# Shaping a minibinder for a HicB antitoxin

The surface this binder covers includes a stretch of β-strand, neighbouring loops rich in acidic and aromatic residues, and part of a helix. It belongs to a HicB-family antitoxin from Bacillota. All structures and binding effects here are computed estimates that only experiments could confirm.

Target: MFVTYPAIFYKAIDYEGYVIVFPDFENGATQGDNENDAMYMAQDWLGCVLYDDFLKKKKFPKATPIEDVVIEDDEYSIKEKSFKTLVGIDIADYVKKVDTKTVKKTLTIPSYLNEMGKARGVNFSQVLQDALRQEFDID

Starting binder, 66 residues: MEIEIRFRGVKDEKQREALFLLVFPKILKKYKNPSYTVVKNDDYYDVTIYDKDGNVLKEARFEFLD

Co-folded model of the target and the binder:
């Protein structure tokens, strides 16, 4: 699932690089050392924020149209070097890349499925993971 | 989980203040007649925003990373 939000890349005065602000998020800010790093950091921030909402099936914030986004003038940034752009991410792909932790789950299943799985040398953990990824439309 | 605002390569208090002041007023403008507190240390600033009646509207952390 691909999502896109506007962001403002403020050219910082006291830091070599950009501070990125996402107007559709209350705490939407991060930074990057240059344009490449700033876009990477913006995408990573967006993925991190939406990761929790995605896992909880929460509704994502509505994106403000880029034309309605205003670059603010302030004493900590250089407005003439600041810009606004769209930041997009595939949230399902992001989830696969960052979730490397495993947890133990205690489950109950019908006895006949357990016996068949054991007899065939099934990896129950892998089968469960594959089924969950399919349920969530993650590969 | 609520995402914290993160800054990297922050070397001193002056830089921390400048980055905070770049972002925080923009957040604060989203609230009507807010008051706030800021608890500062070298690793993070913790912010609490209140309405006119003293109810907590928002809590945020500005992290300063190596």

Each variant is made from the working design, the best so far, and compared with it. Mutations always refer to the binder.

## The helix and strand 1

What does F24L/K30L do in the binder's helix?

Prediction: The variant is a far better predicted binder. The starting design has no reliable pose, whereas now Leu30 rests against target Glu26 and Leu24 makes no consistent target contact. Leu30 may supply useful packing and Leu24 may help the fold, but their effects cannot be separated. Both enter the working design.

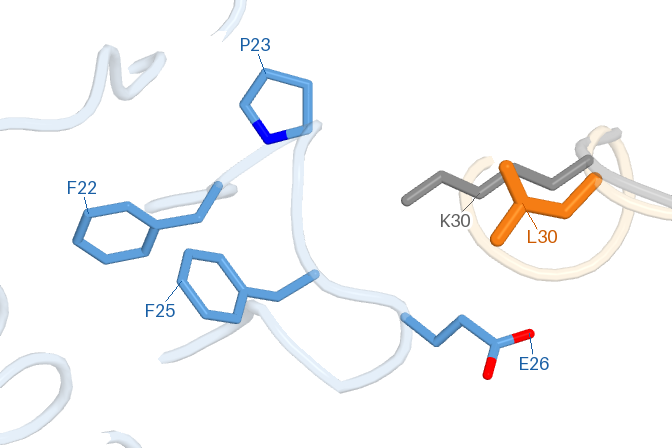
K30L near target Phe25 and Glu26, with the old side chain gray, the new one orange and target residues blue. Only one of the repeated predictions is pictured each time, with dashes for its possible hydrogen bonds; a bond that most other predictions lack is treated as absent in the text.

How does R6D, a charge reversal in strand 1, fare?

Prediction: It is strongly disfavored by the calculation. Arg6 only grazes target Ala29, Thr30 and Gln31, while Asp6 forms backbone hydrogen bonds with Ala29 and Thr30. Those gains do not explain the loss; a plausible cause is added negative charge facing an acidic target.

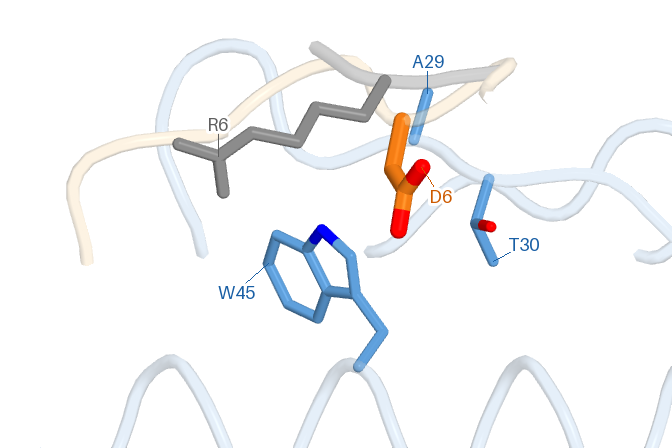
R6D with target Ala29, Thr30 and Trp45.

And R6K, at the same position?

Prediction: Binding is expected to be about the same. Lys6 brushes the same target residues as arginine, consistent with charge mattering more here than shape. Arg6 stays.

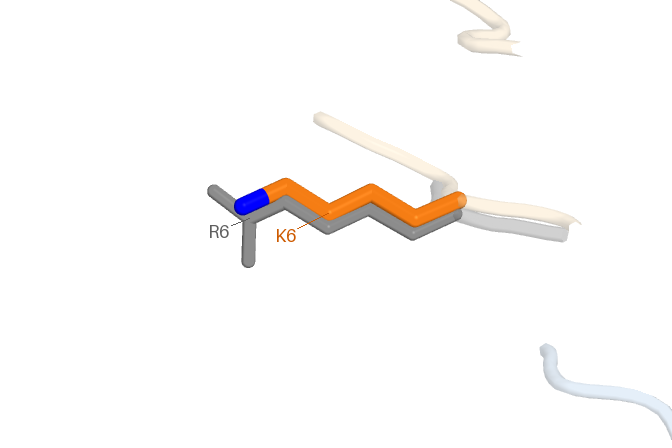
R6K, with no target residue near enough to draw.

What follows from V23I in the helix?

Prediction: This is a poorer predicted binder. Val23 packs on target Ala29, and Ile23 reaches target Val19 as well. The extra methyl group may crowd a space that valine already fills.

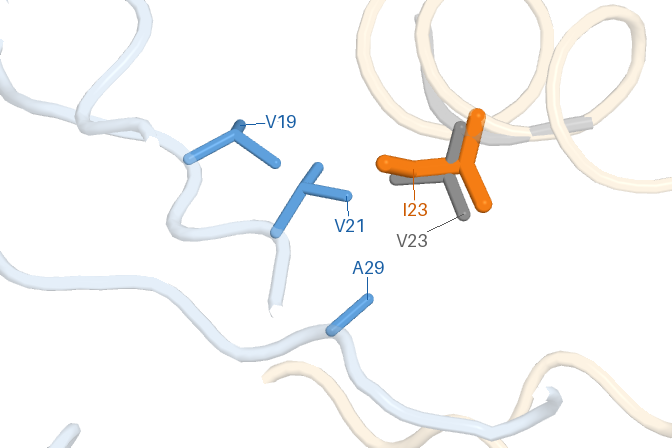
V23I with target Val19, Val21 and Ala29.

What happens with E4K in strand 1?

Prediction: It is predicted to stabilize the complex greatly. Glu4 scarcely meets target Asn27. Lys4 pairs backbone to backbone with target Ala29, hydrogen-bonds through its backbone to Trp45, and packs on Trp45 and Val49. Binder Arg6 gains backbone bonds to target Ala29 and Thr30, and binder Phe7 settles on Thr30.

Meanwhile, binder Ile3 and Ile5 leave target Asn27, and binder Tyr31 loses its bond to target Glu26. The strand appears to shift into closer pairing, perhaps because charge repulsion is relieved. E4K joins the working design.

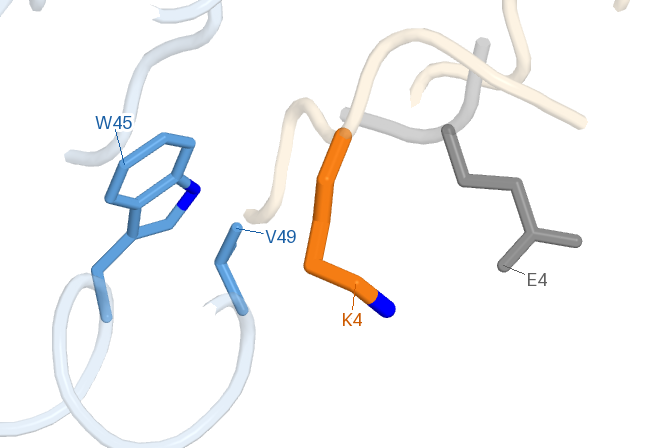
E4K with target Trp45 and Val49.

How does I3L/I27M, spanning strand and helix, compare?

Prediction: The pair is expected to be a weaker binder. Leu3 keeps the packing of Ile3 on target Glu26, but Met27 only skims target Asn27, where Ile27 sits firmly. That loosening could be responsible, although neither mutation is tested alone.

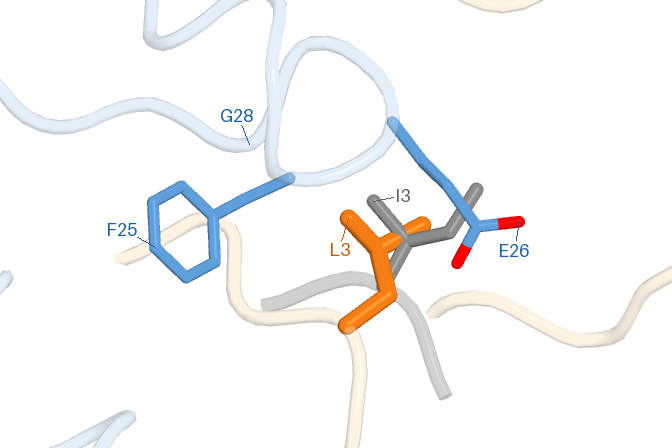
I3L with target Phe25, Glu26 and Gly28.

What does F7T do in strand 1?

Prediction: It is predicted to destabilize the complex severely. Phe7 lies against target Thr30 and Gln31; with Thr7, no reliable pose emerges. Threonine generally suits strands, but it probably cannot replace the ring's broad nonpolar surface.

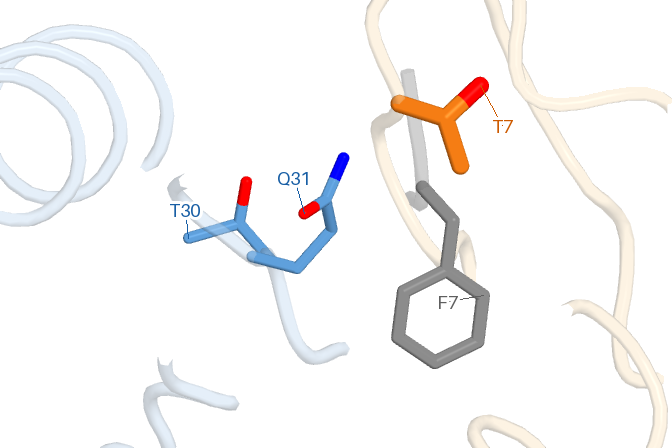
F7T with target Thr30 and Gln31.

## The aromatic patch and the paired strands

What comes of L22F in the helix?

Prediction: The calculation has no real preference. Leu22 nestles among target Tyr10, Ala12, Val19 and Tyr76, and Phe22 adds Ser77. Binder Arg6 gains packing on target Cys48 and binder Lys26 a salt bridge with target Glu72, while binder Ala18 leaves target Asp14. The patch seems to accept either hydrophobic side chain, and Leu22 stays.

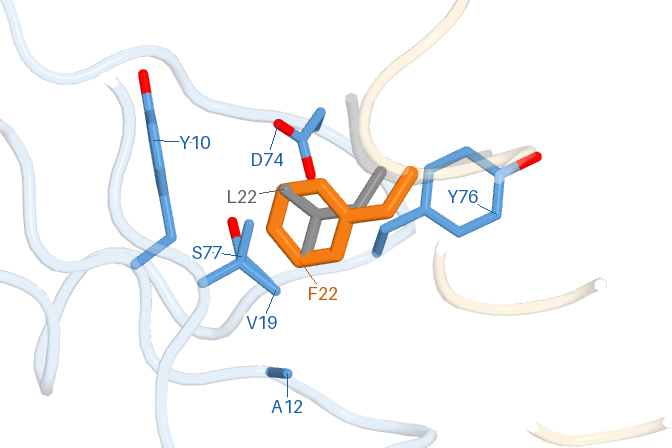
L22F with target Tyr10, Ala12, Val19 and Tyr76.

How is I3R received at the start of strand 1?

Prediction: It is disfavored by the calculation. Ile3 packs on target Glu26, whereas Arg3 finds no lasting contact, though binder Lys4 picks up target Phe25. Even beside an acidic residue, a positive charge apparently does not make up for lost packing.

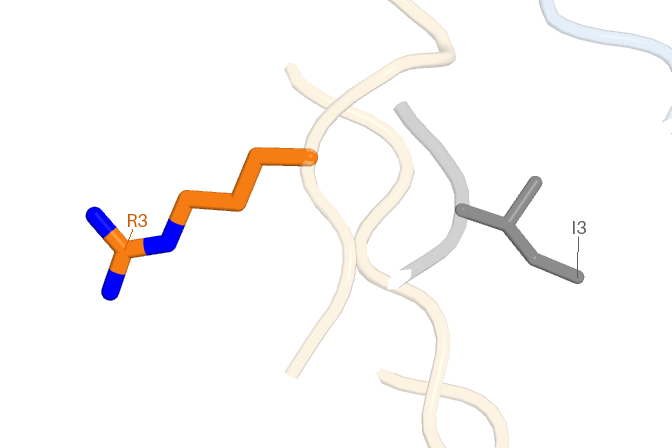
I3R, with the old binder laid onto the new pose and no target residue near enough to draw.

What about L21M in the helix?

Prediction: Predicted binding is essentially unchanged. Both side chains lean on target Tyr76, suggesting that a flexible nonpolar chain serves as well as a branched one. Leu21 stays.

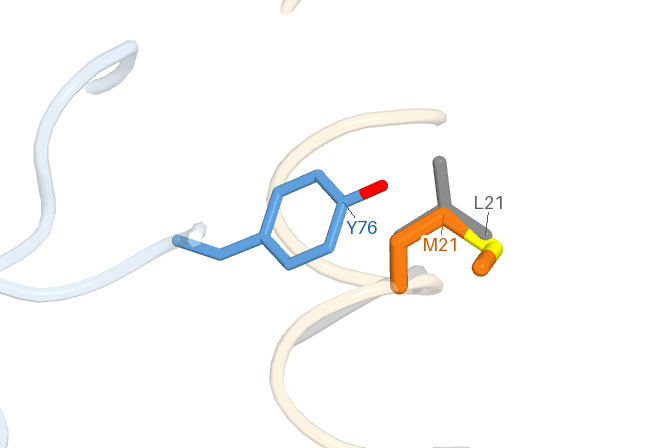
L21M with target Tyr76.

Where does I5Y/L21V lead?

Prediction: This is a much poorer predicted binder. Val21 still touches target Tyr76. Tyr5 keeps the contact of Ile5 with target Ala29, adding packing on Asn27 and a hydrogen bond to the Glu26 backbone. Binder Ile3 and Lys4 gain contacts with target Asn27, and binder Phe7 with Ala29.

However, binder Lys4 and Arg6 lose their backbone pairing with target Ala29, and Lys4 its bond to Trp45. The bulky ring may displace the strand, though Val21 could share the blame.

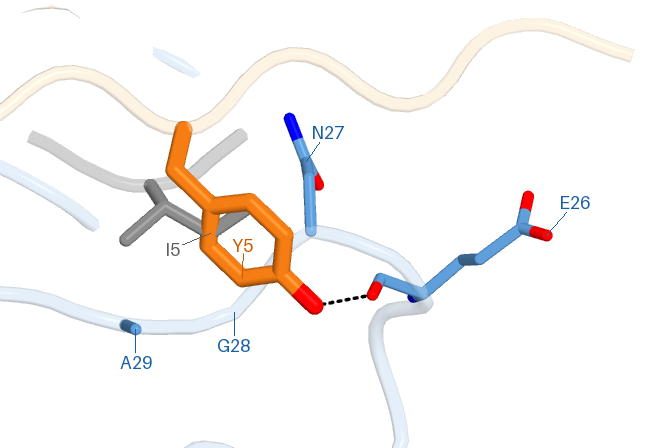
I5Y with target Glu26, Asn27, Gly28 and Ala29.

And L21I on its own?

Prediction: It is expected to bind about as well as the working design. Ile21 takes over the packing on target Tyr76. Binder Lys26 gains a salt bridge with target Glu72, while binder Leu22 loses target Tyr10. Position 21 seems tolerant of similarly sized nonpolar residues, and leucine remains.

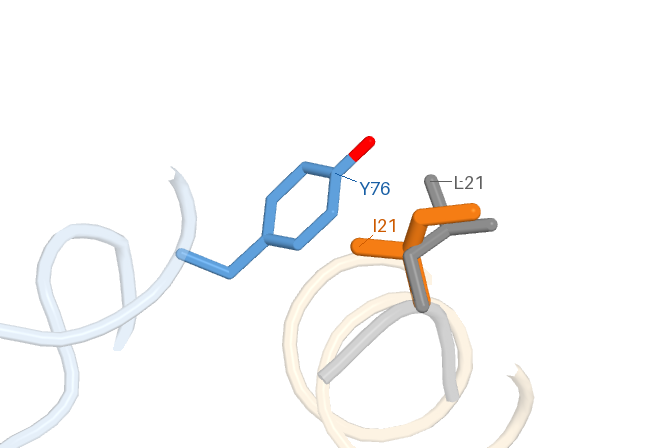
L21I with target Tyr76.

## Strands 4 and 1

What does the conservative R61K do in strand 4?

Prediction: It is favored by the calculation. Neither Arg61 nor Lys61 holds a steady contact with the target, so the contacts do not explain the gain. R61K is carried into the working design.

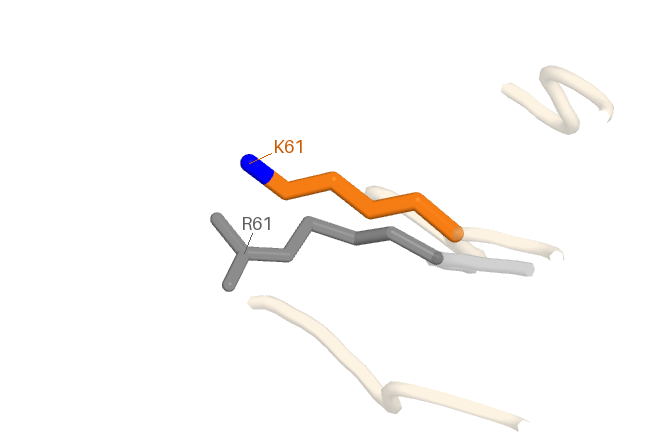
R61K, with no target residue near enough to draw.

How does strand 1 respond to I5W/F7Y?

Prediction: The variant is expected to be a far weaker binder. Ile5 packs on target Ala29, and Phe7 on target Thr30 and Gln31, but the variant has no dependable pose. Tryptophan's bulk, tyrosine's hydroxyl or both may obstruct the close approach of the strands.

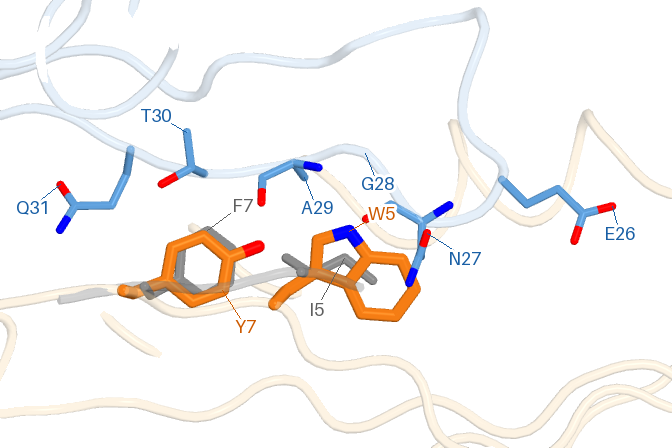
I5W/F7Y with target Glu26 through Gln31.

## The loop around target Tyr15

What is the effect of Q15E/L19E in the helix?

Prediction: The pair is predicted to destabilize the complex greatly. Binder Gln15 hydrogen-bonds to the backbone of target Asp14, and binder Leu19 packs on target Tyr15; with two glutamates, the model cannot place the binder confidently. Repulsion near Asp14 and loss of nonpolar packing are both plausible causes.

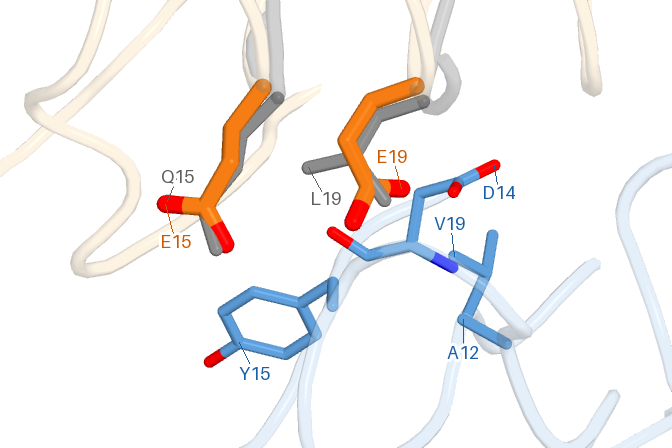
Q15E/L19E laid onto the earlier design's pose, with target Ala12, Asp14, Tyr15 and Val19.

What does L19V do by itself?

Prediction: It is heavily disfavored by the calculation. Binder Val19 keeps target Tyr15 and also touches the target's own Val19. Binder Ile5, Phe7 and Val10 gain contacts with target Asn27, Ala29 and Gln31, respectively. Yet Ile5 leaves Ala29, and binder Lys4 loses its bonds to target Ala29 and Trp45. The shorter side chain may let the whole binder shift, disturbing the strand pairing.

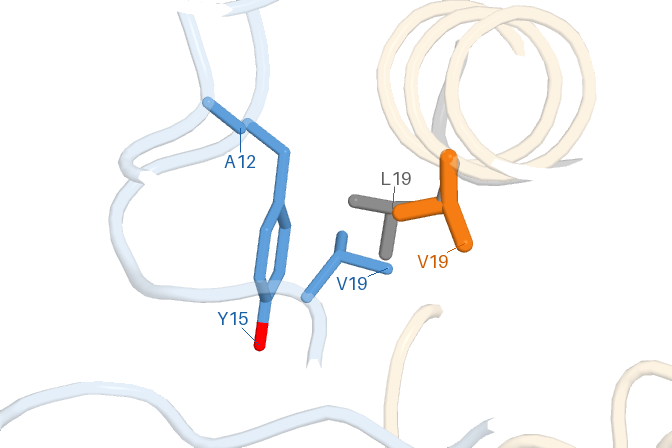
L19V with target Ala12, Tyr15 and Val19.

## What this target wants

The best design overall carries E4K/F24L/K30L/R61K. It is a far better predicted binder than the start, with a confidently modelled interface.

Final binder: MEIKIRFRGVKDEKQREALFLLVLPKILKLYKNPSYTVVKNDDYYDVTIYDKDGNVLKEAKFEFLD

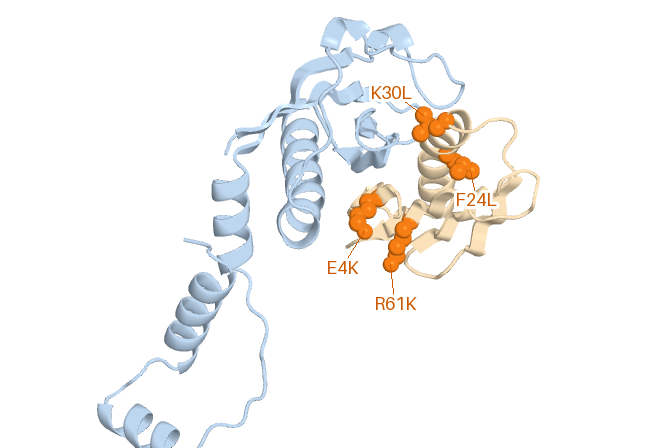
The final complex, with the target pale blue, the binder pale orange and side chains that differ from the start as orange spheres.

The predictions favor a binder strand whose backbone, at positions 4, 6 and 8, hydrogen-bonds along target Ala29 to Gln31. They prefer lysine at 4 and either arginine or lysine at 6. Between and beside these, the best design keeps Ile3 on target Glu26, Ile5 on Ala29 and the Phe7 ring on Thr30 and Gln31.

On the binder's helix, the calculation favors fitted nonpolar side chains: leucine at 19 against target Tyr15, valine at 23 against Ala29, and Ile27 and Leu30 against Asn27 and Glu26, though these last two are never varied alone. At the patch around target Tyr76, position 21 accepts leucine, methionine or isoleucine, and position 22 leucine or phenylalanine. Binder Lys26, Lys29 and Lys58 form modelled salt bridges with target Asp74, Glu72 and Glu26, respectively.

The predictions argue against acidic residues at 4 and 6, arginine at 3, smaller side chains at 7 or 19, and extra bulk at 23. Aromatics at 5 and the glutamate at 15 are also suspect, although they appear only in double mutations. Above all, the calculation appears to favor keeping the strands paired, since new contacts elsewhere do not compensate when that pairing slips.